An acyl carrier protein from Actinomycetota posed a problem of mixed chemistry. Its largely helical site set exposed hydrophobic side chains among acidic, basic and polar ones, so a binder had to cover greasy surface without stranding charges. Structures and outcomes here were all computed by prediction, and none was measured in an assay.

Target sequence: MRKKGELVSDHTYEDRLAIREALQQFGRLNRPVAQLSDDSDLFAVGFTSHATVNVMLAIEDALDIEFPDELLNRSTFASIDSLAGAVQLSRGQL

Starting binder, 91 residues: MSEEEEEILEQLEGFKEQLKKFKELYDSGDYASAIRLFERVESRFLIFERDLQKAIKKAKGEEREFPEEVEEKIEEIMDLFDRHYKEIKSQ

In silico complex, binder last:
């Protein structure tokens, strides 16, 4: 049964956990992901354009989603917050 | 080298040429045009690389690495994107 009116759901926390795991495994960051807040600028801590694709593919596999082409830009990958927003959009009717 | 690999390398060279055009616009002071071009080219490159990785995985039934030449060219282009992005931020 689908819940209505809920602004925060278990999916939101699960999404951010999957994002953090993908960044830890594939992001090649210069510090542990556990030290980052959700709004930390990932490119300032060593995230590269090449690692971006590897992280994106890992997120898609873990959450069984596909990012639409319109979200494939640098700002989407700039933080855990922006990635979480892109995941939510990819699950929607977009 | 296969025909498919040659086509991939030609497309990668095309991305490199578009970044050269970005640099020419940027150095000439046409920042609005340069930034629009950079954003379009980077987005198209991300789509290209994602689609390439998925196609290779589907065709083989298992993950495998890119050929070394393709992987090296991709890294070169990614470094150019990162370097140019830093230039844009410094304005």
């Amino acid at each position: 049964m689908r819940k209505k009116g809920e602004l925060v759901s278990d999916h939101t926390y699960e999404d951010r956990l999957a994002i953090r795991e993908a960044l830890q495994q594939f992001g090649r960051l210069n510090r542990p992901v556990a030290q980052l807040s959700d709004d930390s600028d990932l490119f300032a801590v060593g995230f590269t354009s090449h690692a971006t694709v590897n992280v994106m593919l890992a997120i898609e596999d873990a959450l069984d989603i596909e990012f639409p082409d319109e979200l494939l830009n640098r700002s989407t990958f700039a933080s855990i917050d922006s990635l979480a927003g892109a995941v939510q959009l990819s699950r929607g009717q977009l | 080298m296969s025909e498919e690999e040659e086509e991939i390398l030609e497309q990668l060279e095309g991305f490199k040429e578009q970044l050269k055009k970005f640099k020419e616009l940027y150095d000439s002071g046409d920042y609005a045009s340069a930034i629009r071009l950079f954003e379009r080219v980077e987005s198209r490159f991300l789509i290209f690389e994602r689609d390439l990785q998925k196609a290779i995985k589907k065709a083989k039934g298992e993950e495998r690495e890119f050929p070394e030449e393709v992987e090296e060219k991709i890294e070169e282009i990614m470094d150019l994107f990162d370097r140019h992005y830093k230039e844009i931020k410094s304005q």

The binder initially laid helix 2 across the target's V53, M56, L57 and L72, with salt bridges around them, while helix 3 reached the target's S49, H50 and R74. A script chose the replacements, and each mutant was built on and compared with the template, the best design up to that point.

## Mutant 1

The predicted verdict on E42->Y/L46->M/K89->Y was essentially unchanged binding. On helix 2, Y42 gave up a salt bridge to the target's R74 but lay against it and S49, while M46 added the target's F77 to its neighbours L72 and N73. Y89 on helix 3 also reached that arginine, and the binder's E39 took over the salt bridge, perhaps compensating. The template stayed.

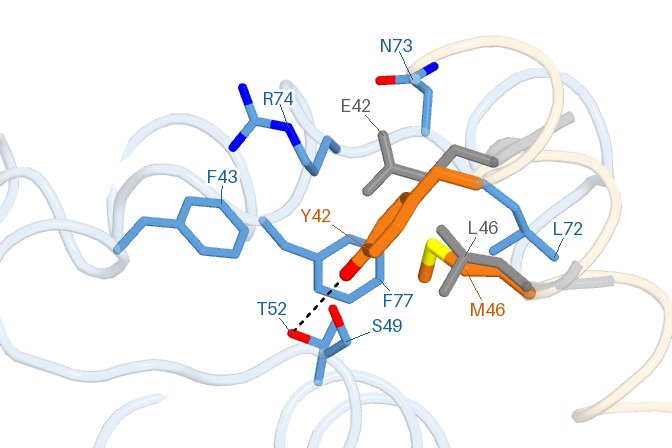
L46->M and E42->Y near the target's S49, L72, R74 and F77, with old side chains gray, new ones orange and target residues blue. Here and below, any dashes link polar atoms that lie close in one sampled model; some don't hold up in repeat predictions, and the text doesn't count them.

## Mutant 2

K54->R matched the template in the predictions and was not kept. The helix 2 lysine had touched the target's L57 and paired with E60 and E66. Arginine retained the E60 bridge and rested against E66, so either cation seemed to suit this acidic patch.

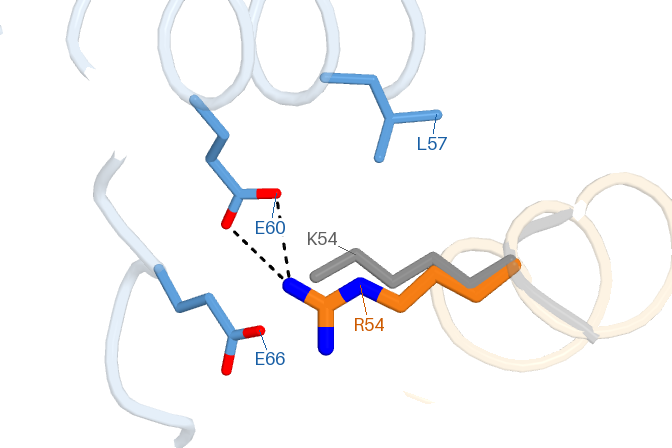
K54->R beside the target's L57, E60 and E66.

## Mutant 3

For E49->D, the computed call was no real difference. The shorter acid on helix 2 still met the target's V53, and the binder's D82 settled against the target's S49. The template was retained.

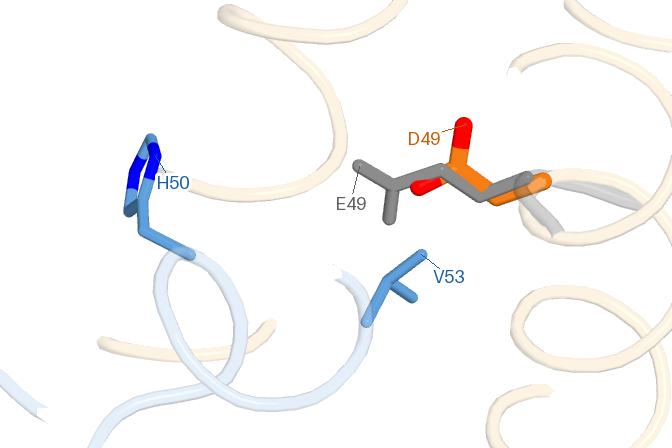
E49->D with the target's H50 and V53.

## Mutant 4

The verdict on K89->Q was little change in predicted binding. This helix 3 lysine had only grazed the target's D41, and glutamine made no lasting contact, so there was apparently little to lose. It was set aside.

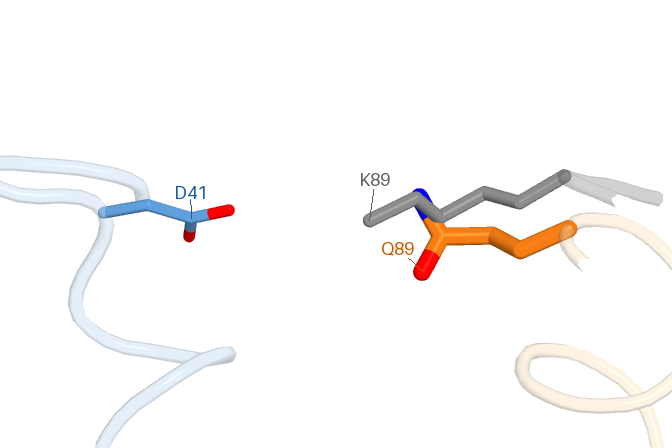
K89->Q near the target's D41.

## Mutant 5

D82->E stood level with the template in the model. Aspartate on helix 3 had hydrogen-bonded to the target's S49. The longer glutamate also reached that residue's backbone, touched T48 and bridged to R74, yet was not adopted. Extra polar contacts may only repay the cost of stripping water from a charge.

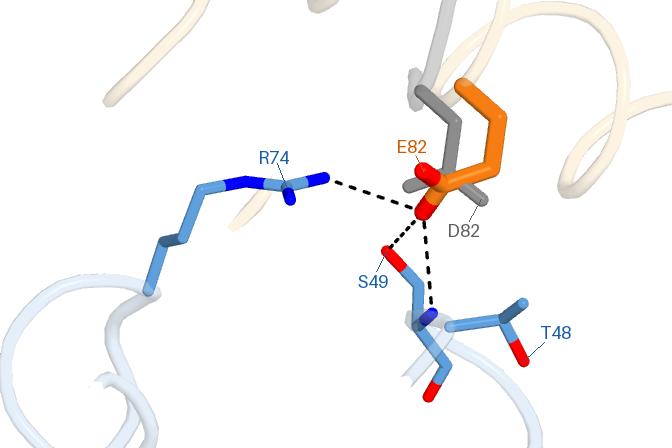
D82->E with the target's T48, S49 and R74.

## Mutant 6

The predicted call on I47->V was a tie, leaving the template in place. Both branched side chains sat against the target's D69 and L72, suggesting that this helix 2 position could spare a carbon.

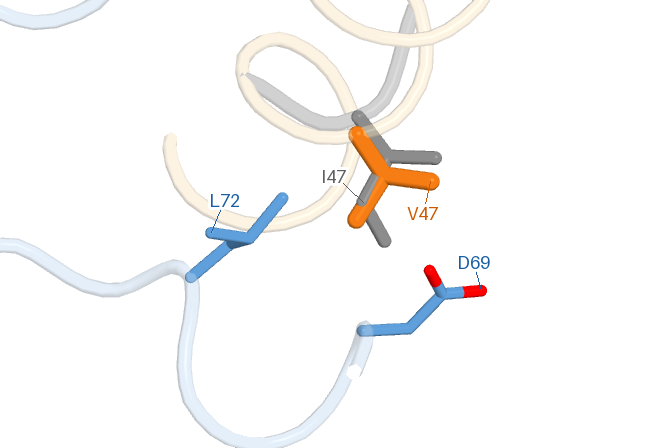
I47->V against the target's D69 and L72.

## Mutant 7

The verdict on K54->M was reduced predicted binding, and it was discarded. Methionine lost the salt bridges to the target's E60 and E66 and scarcely reached L57. Since arginine had been tolerated, positive charge was probably what mattered here.

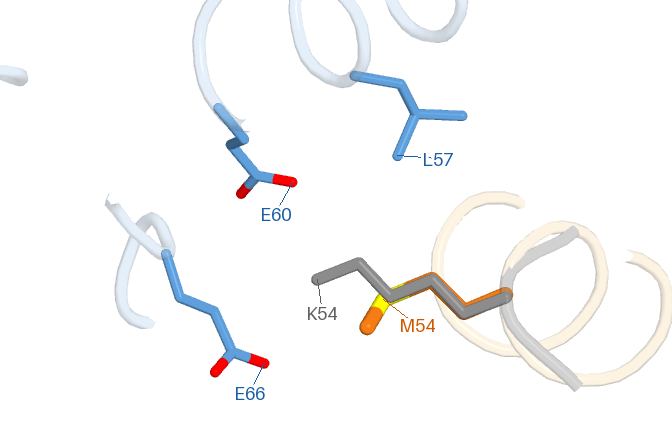
K54->M near the target's L57, E60 and E66.

## Mutant 8

M78->S outperformed the template in the predictions and became the new one. Serine on helix 3 still touched the target's H50, as methionine had. Elsewhere, the binder's Q53 and E71 gained hydrogen bonds to the target's N54 and H50 respectively, and the binder's R64 paired with the target's D61. Removing bulk may have let the helices seat better.

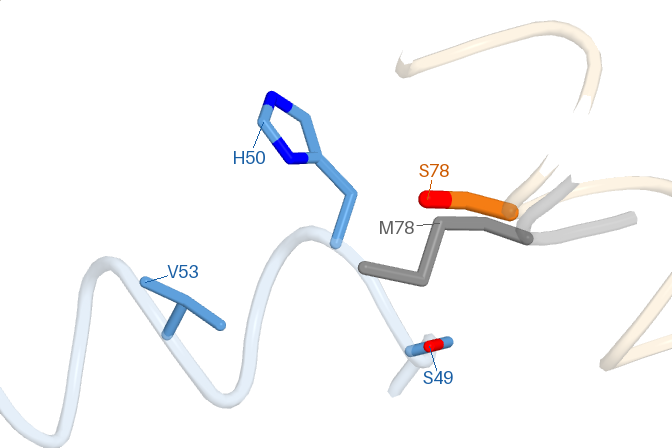
M78->S with the target's S49, H50 and V53.

## Mutant 9

For E42->I, the computed call was worse, so the template stayed. Isoleucine touched the target's R74 but could not reproduce glutamate's salt bridge. A new pairing of the binder's K89 with the target's D41 evidently did not make up the loss.

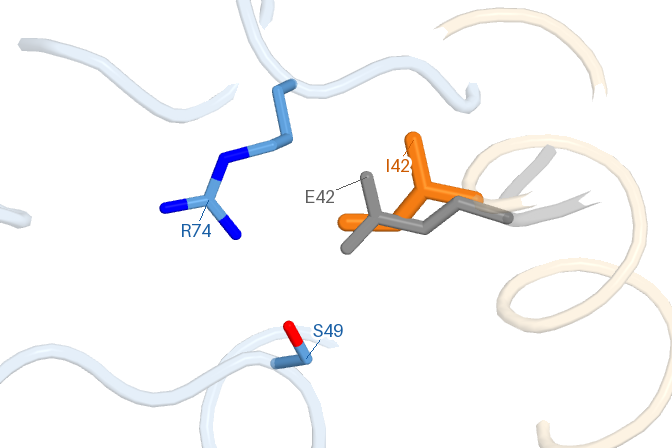
E42->I beside the target's S49 and R74.

## Mutant 10

The verdict on K16->P/L46->I/E49->D was improved predicted binding, and all three entered the template. Position 16, on helix 1, had no stable target contact before or after. I46 kept the target's N73 but left L72, while D49 preserved glutamate's contacts with the target's H50 and V53.

The binder's E42 and F45 gained the target's S49, although the binder's R50, Q53 and R64 each lost a polar link. E49->D alone had been neutral on an earlier template, and no single replacement could be credited.

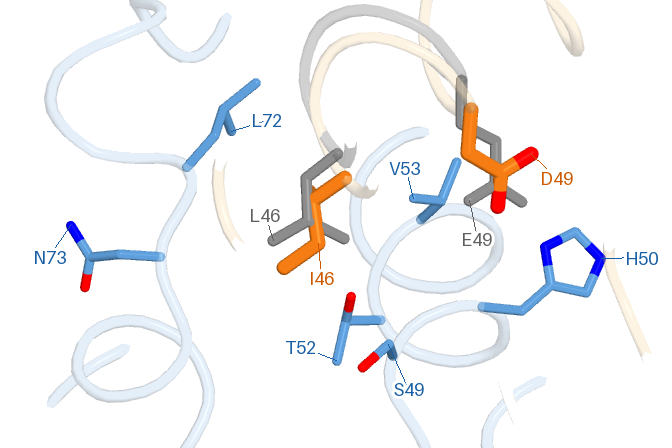
L46->I and E49->D among the target's H50, V53, L72 and N73.

## Mutant 11

Y85->L underperformed the template in the model and was dropped. Both helix 3 side chains touched the target's R74, and the binder's S78 even gained a hydrogen bond to the backbone of the target's S49. The contacts alone did not explain the decline, though an aromatic ring may suit arginine's flat, charged end better than leucine does.

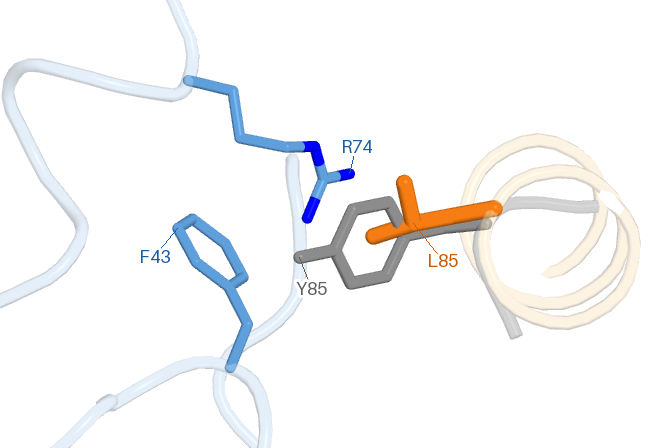
Y85->L with the target's F43 and R74.

## Mutant 12

The predicted call on E42->W/I46->M/I74->S was about even, and none was kept. W42 lost the salt bridge but still hydrogen-bonded to the target's S49 and spread over F43, T52, N73 and R74. M46 shifted from the target's N73 to S49, T52 and V53, while S74 on helix 3 let go of the target's H50. Gains and losses may have cancelled.

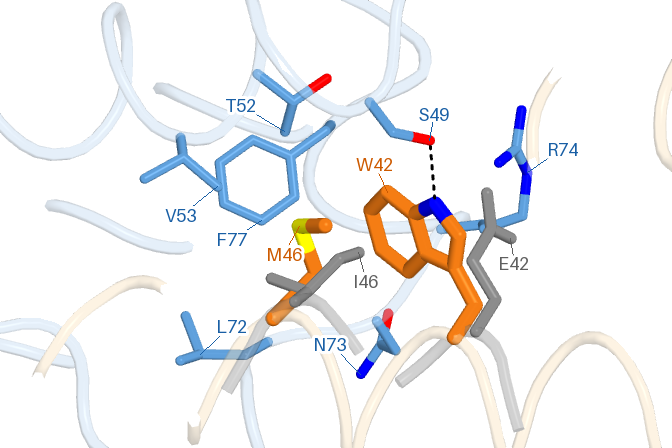
E42->W and I46->M among the target's S49, T52, V53, N73 and R74.

## Mutant 13

The verdict on D82->S was stronger predicted binding, making it the template. Aspartate by then only brushed the target's F47, and serine only brushed T48, while the binder's I46 lost the target's N73. No new bond explained the gain. Possibly a poorly partnered charge had been a burden at the interface edge.

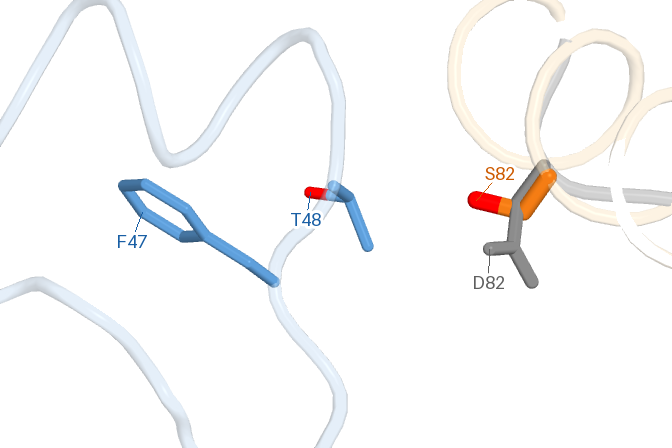
D82->S near the target's F47 and T48.

## Mutant 14

I74->Q/S82->H/Y85->V fell far below the template in the predictions and was rejected. Q74 added a hydrogen bond to the target's H50, H82 skimmed F47 and T48, and V85 still touched R74. Meanwhile, the binder's E42 and I46 lost close contact with the target's S49 and V53 respectively. Losing the tyrosine was a plausible cause, given mutant 11, but was not isolated here.

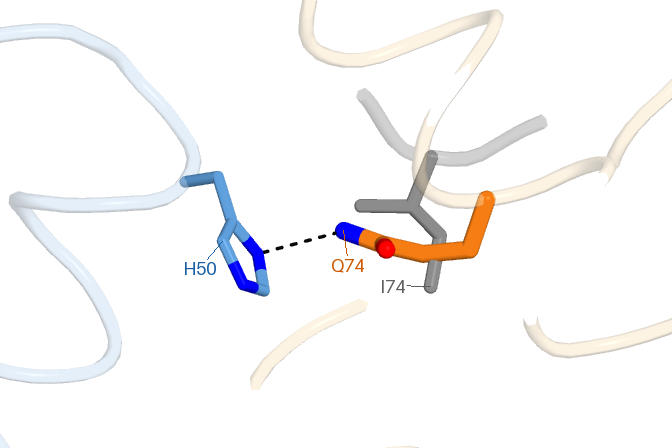
I74->Q beside the target's H50.

## Mutant 15

For E42->R, the computed call was far worse, and the template stood. Glutamate had hydrogen-bonded to the target's S49 and paired with R74. With arginine, the model could not place the binder reliably, so no new contacts could be read. Repulsion from the target's R74 was a reasonable inference.

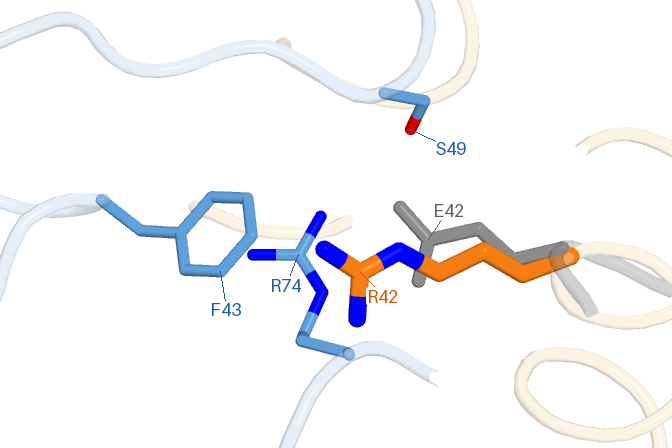
E42->R laid onto the earlier design's pose, near the target's F43, S49 and R74.

## Mutant 16

The verdict on D49->I/K54->M/K57->H was sharply reduced predicted binding, and none was carried forward. I49 stayed against the target's H50 and V53 but lost the hydrogen bond to H50. M54 left the target's L57 and hardly reached E66, while H57 lost the salt bridge to the target's D61. The binder's I47 and Q53 also shed contacts. Removing two helix 2 lysines opposite an acidic surface probably hurt, though only K54->M had been tested alone.

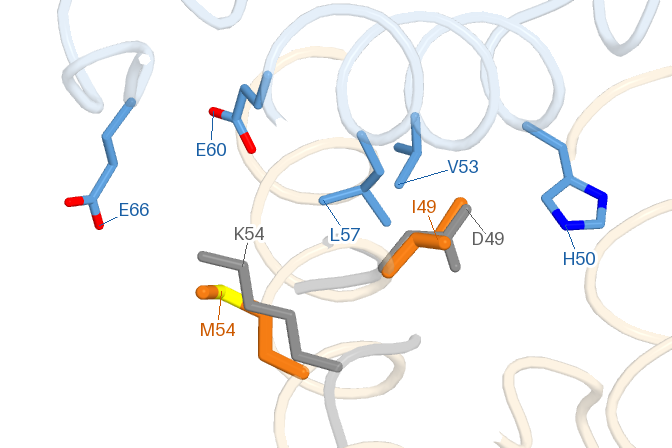
D49->I and K54->M with the target's H50, V53, L57, E60 and E66.

## Mutant 17

F81->L roughly matched the template in the model and was not adopted. Both side chains on helix 3 lay at the fringe of the target's S49 and R74, so this ring seemed to contribute little.

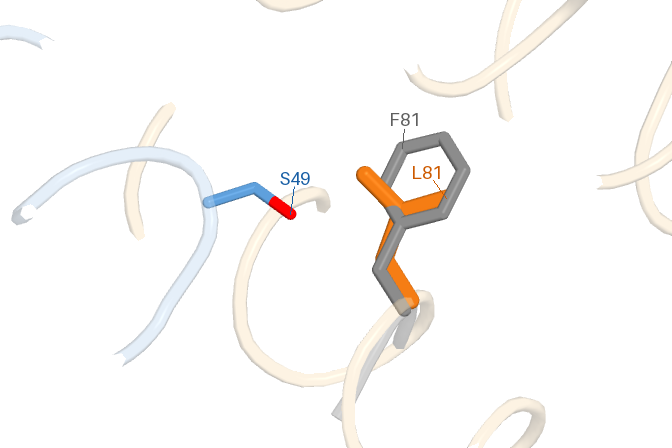
F81->L near the target's S49.

## Mutant 18

The predicted call on E42->S was worse, and the template remained. Serine still touched the target's R74 but lost both that salt bridge and the hydrogen bond to S49, while the binder's I46 slipped off the target's V53. A small, neutral side chain apparently could not do glutamate's job.

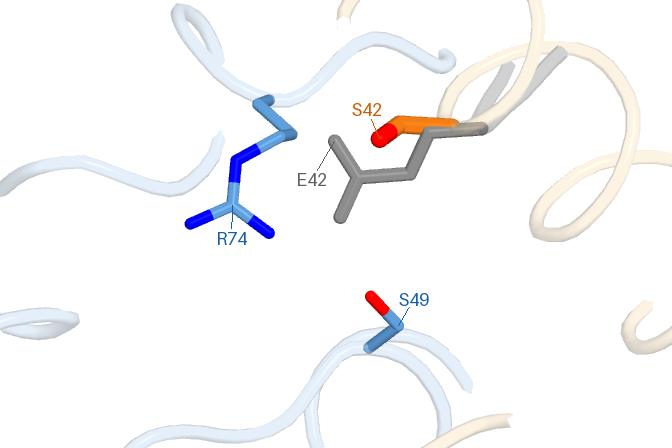
E42->S with the target's S49 and R74.

## The resulting design

The best design was mutant 13, carrying K16->P/L46->I/E49->D/M78->S/D82->S. It was predicted to bind far better than the start, with a confidently modelled interface.

Final sequence: MSEEEEEILEQLEGFPEQLKKFKELYDSGDYASAIRLFERVESRFIIFDRDLQKAIKKAKGEEREFPEEVEEKIEEISDLFSRHYKEIKSQ

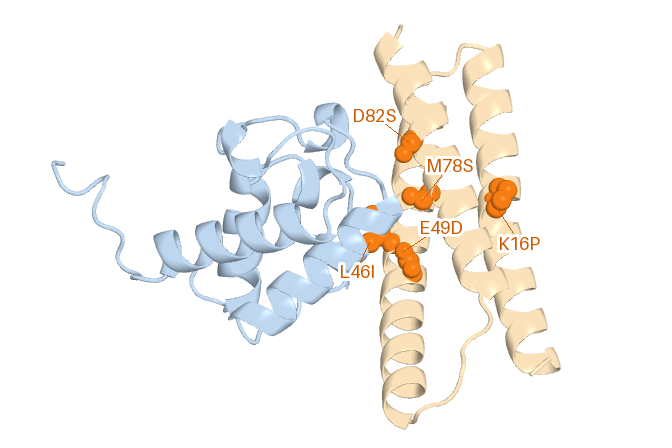
The whole final complex, with the target pale blue, the binder pale orange and side chains that differ from the start as orange spheres.

## What the target wanted

The predictions favored flanking the target's R74 with glutamate at binder position 42 and tyrosine at 85. Isoleucine, serine and especially arginine at 42 fared worse, as did leucine at 85. Aromatics at 42 broke even, but only alongside other replacements.

Along helix 2, the favored design set the hydrophobic I46 against the target's V53 and I47 against L72, with valine tolerated at 47. The binder's D49 hydrogen-bonded to the target's H50, and its S43 to the backbone of L72. Cations faced the acidic side, the binder's R50 and K57 pairing with the target's D69 and D61. Position 54 preferred lysine or arginine to methionine, although its salt bridges were absent from the final model.

On helix 3, the predictions favored small, neutral serines at 78 and 82, with S78 hydrogen-bonding to the target's T48 and the backbone of H50. Positions 81 and 89 tolerated the replacements tried. Overall, the models argued against a positive charge at 42, bulky methionine at 78, and removing the cations that faced the target's acids.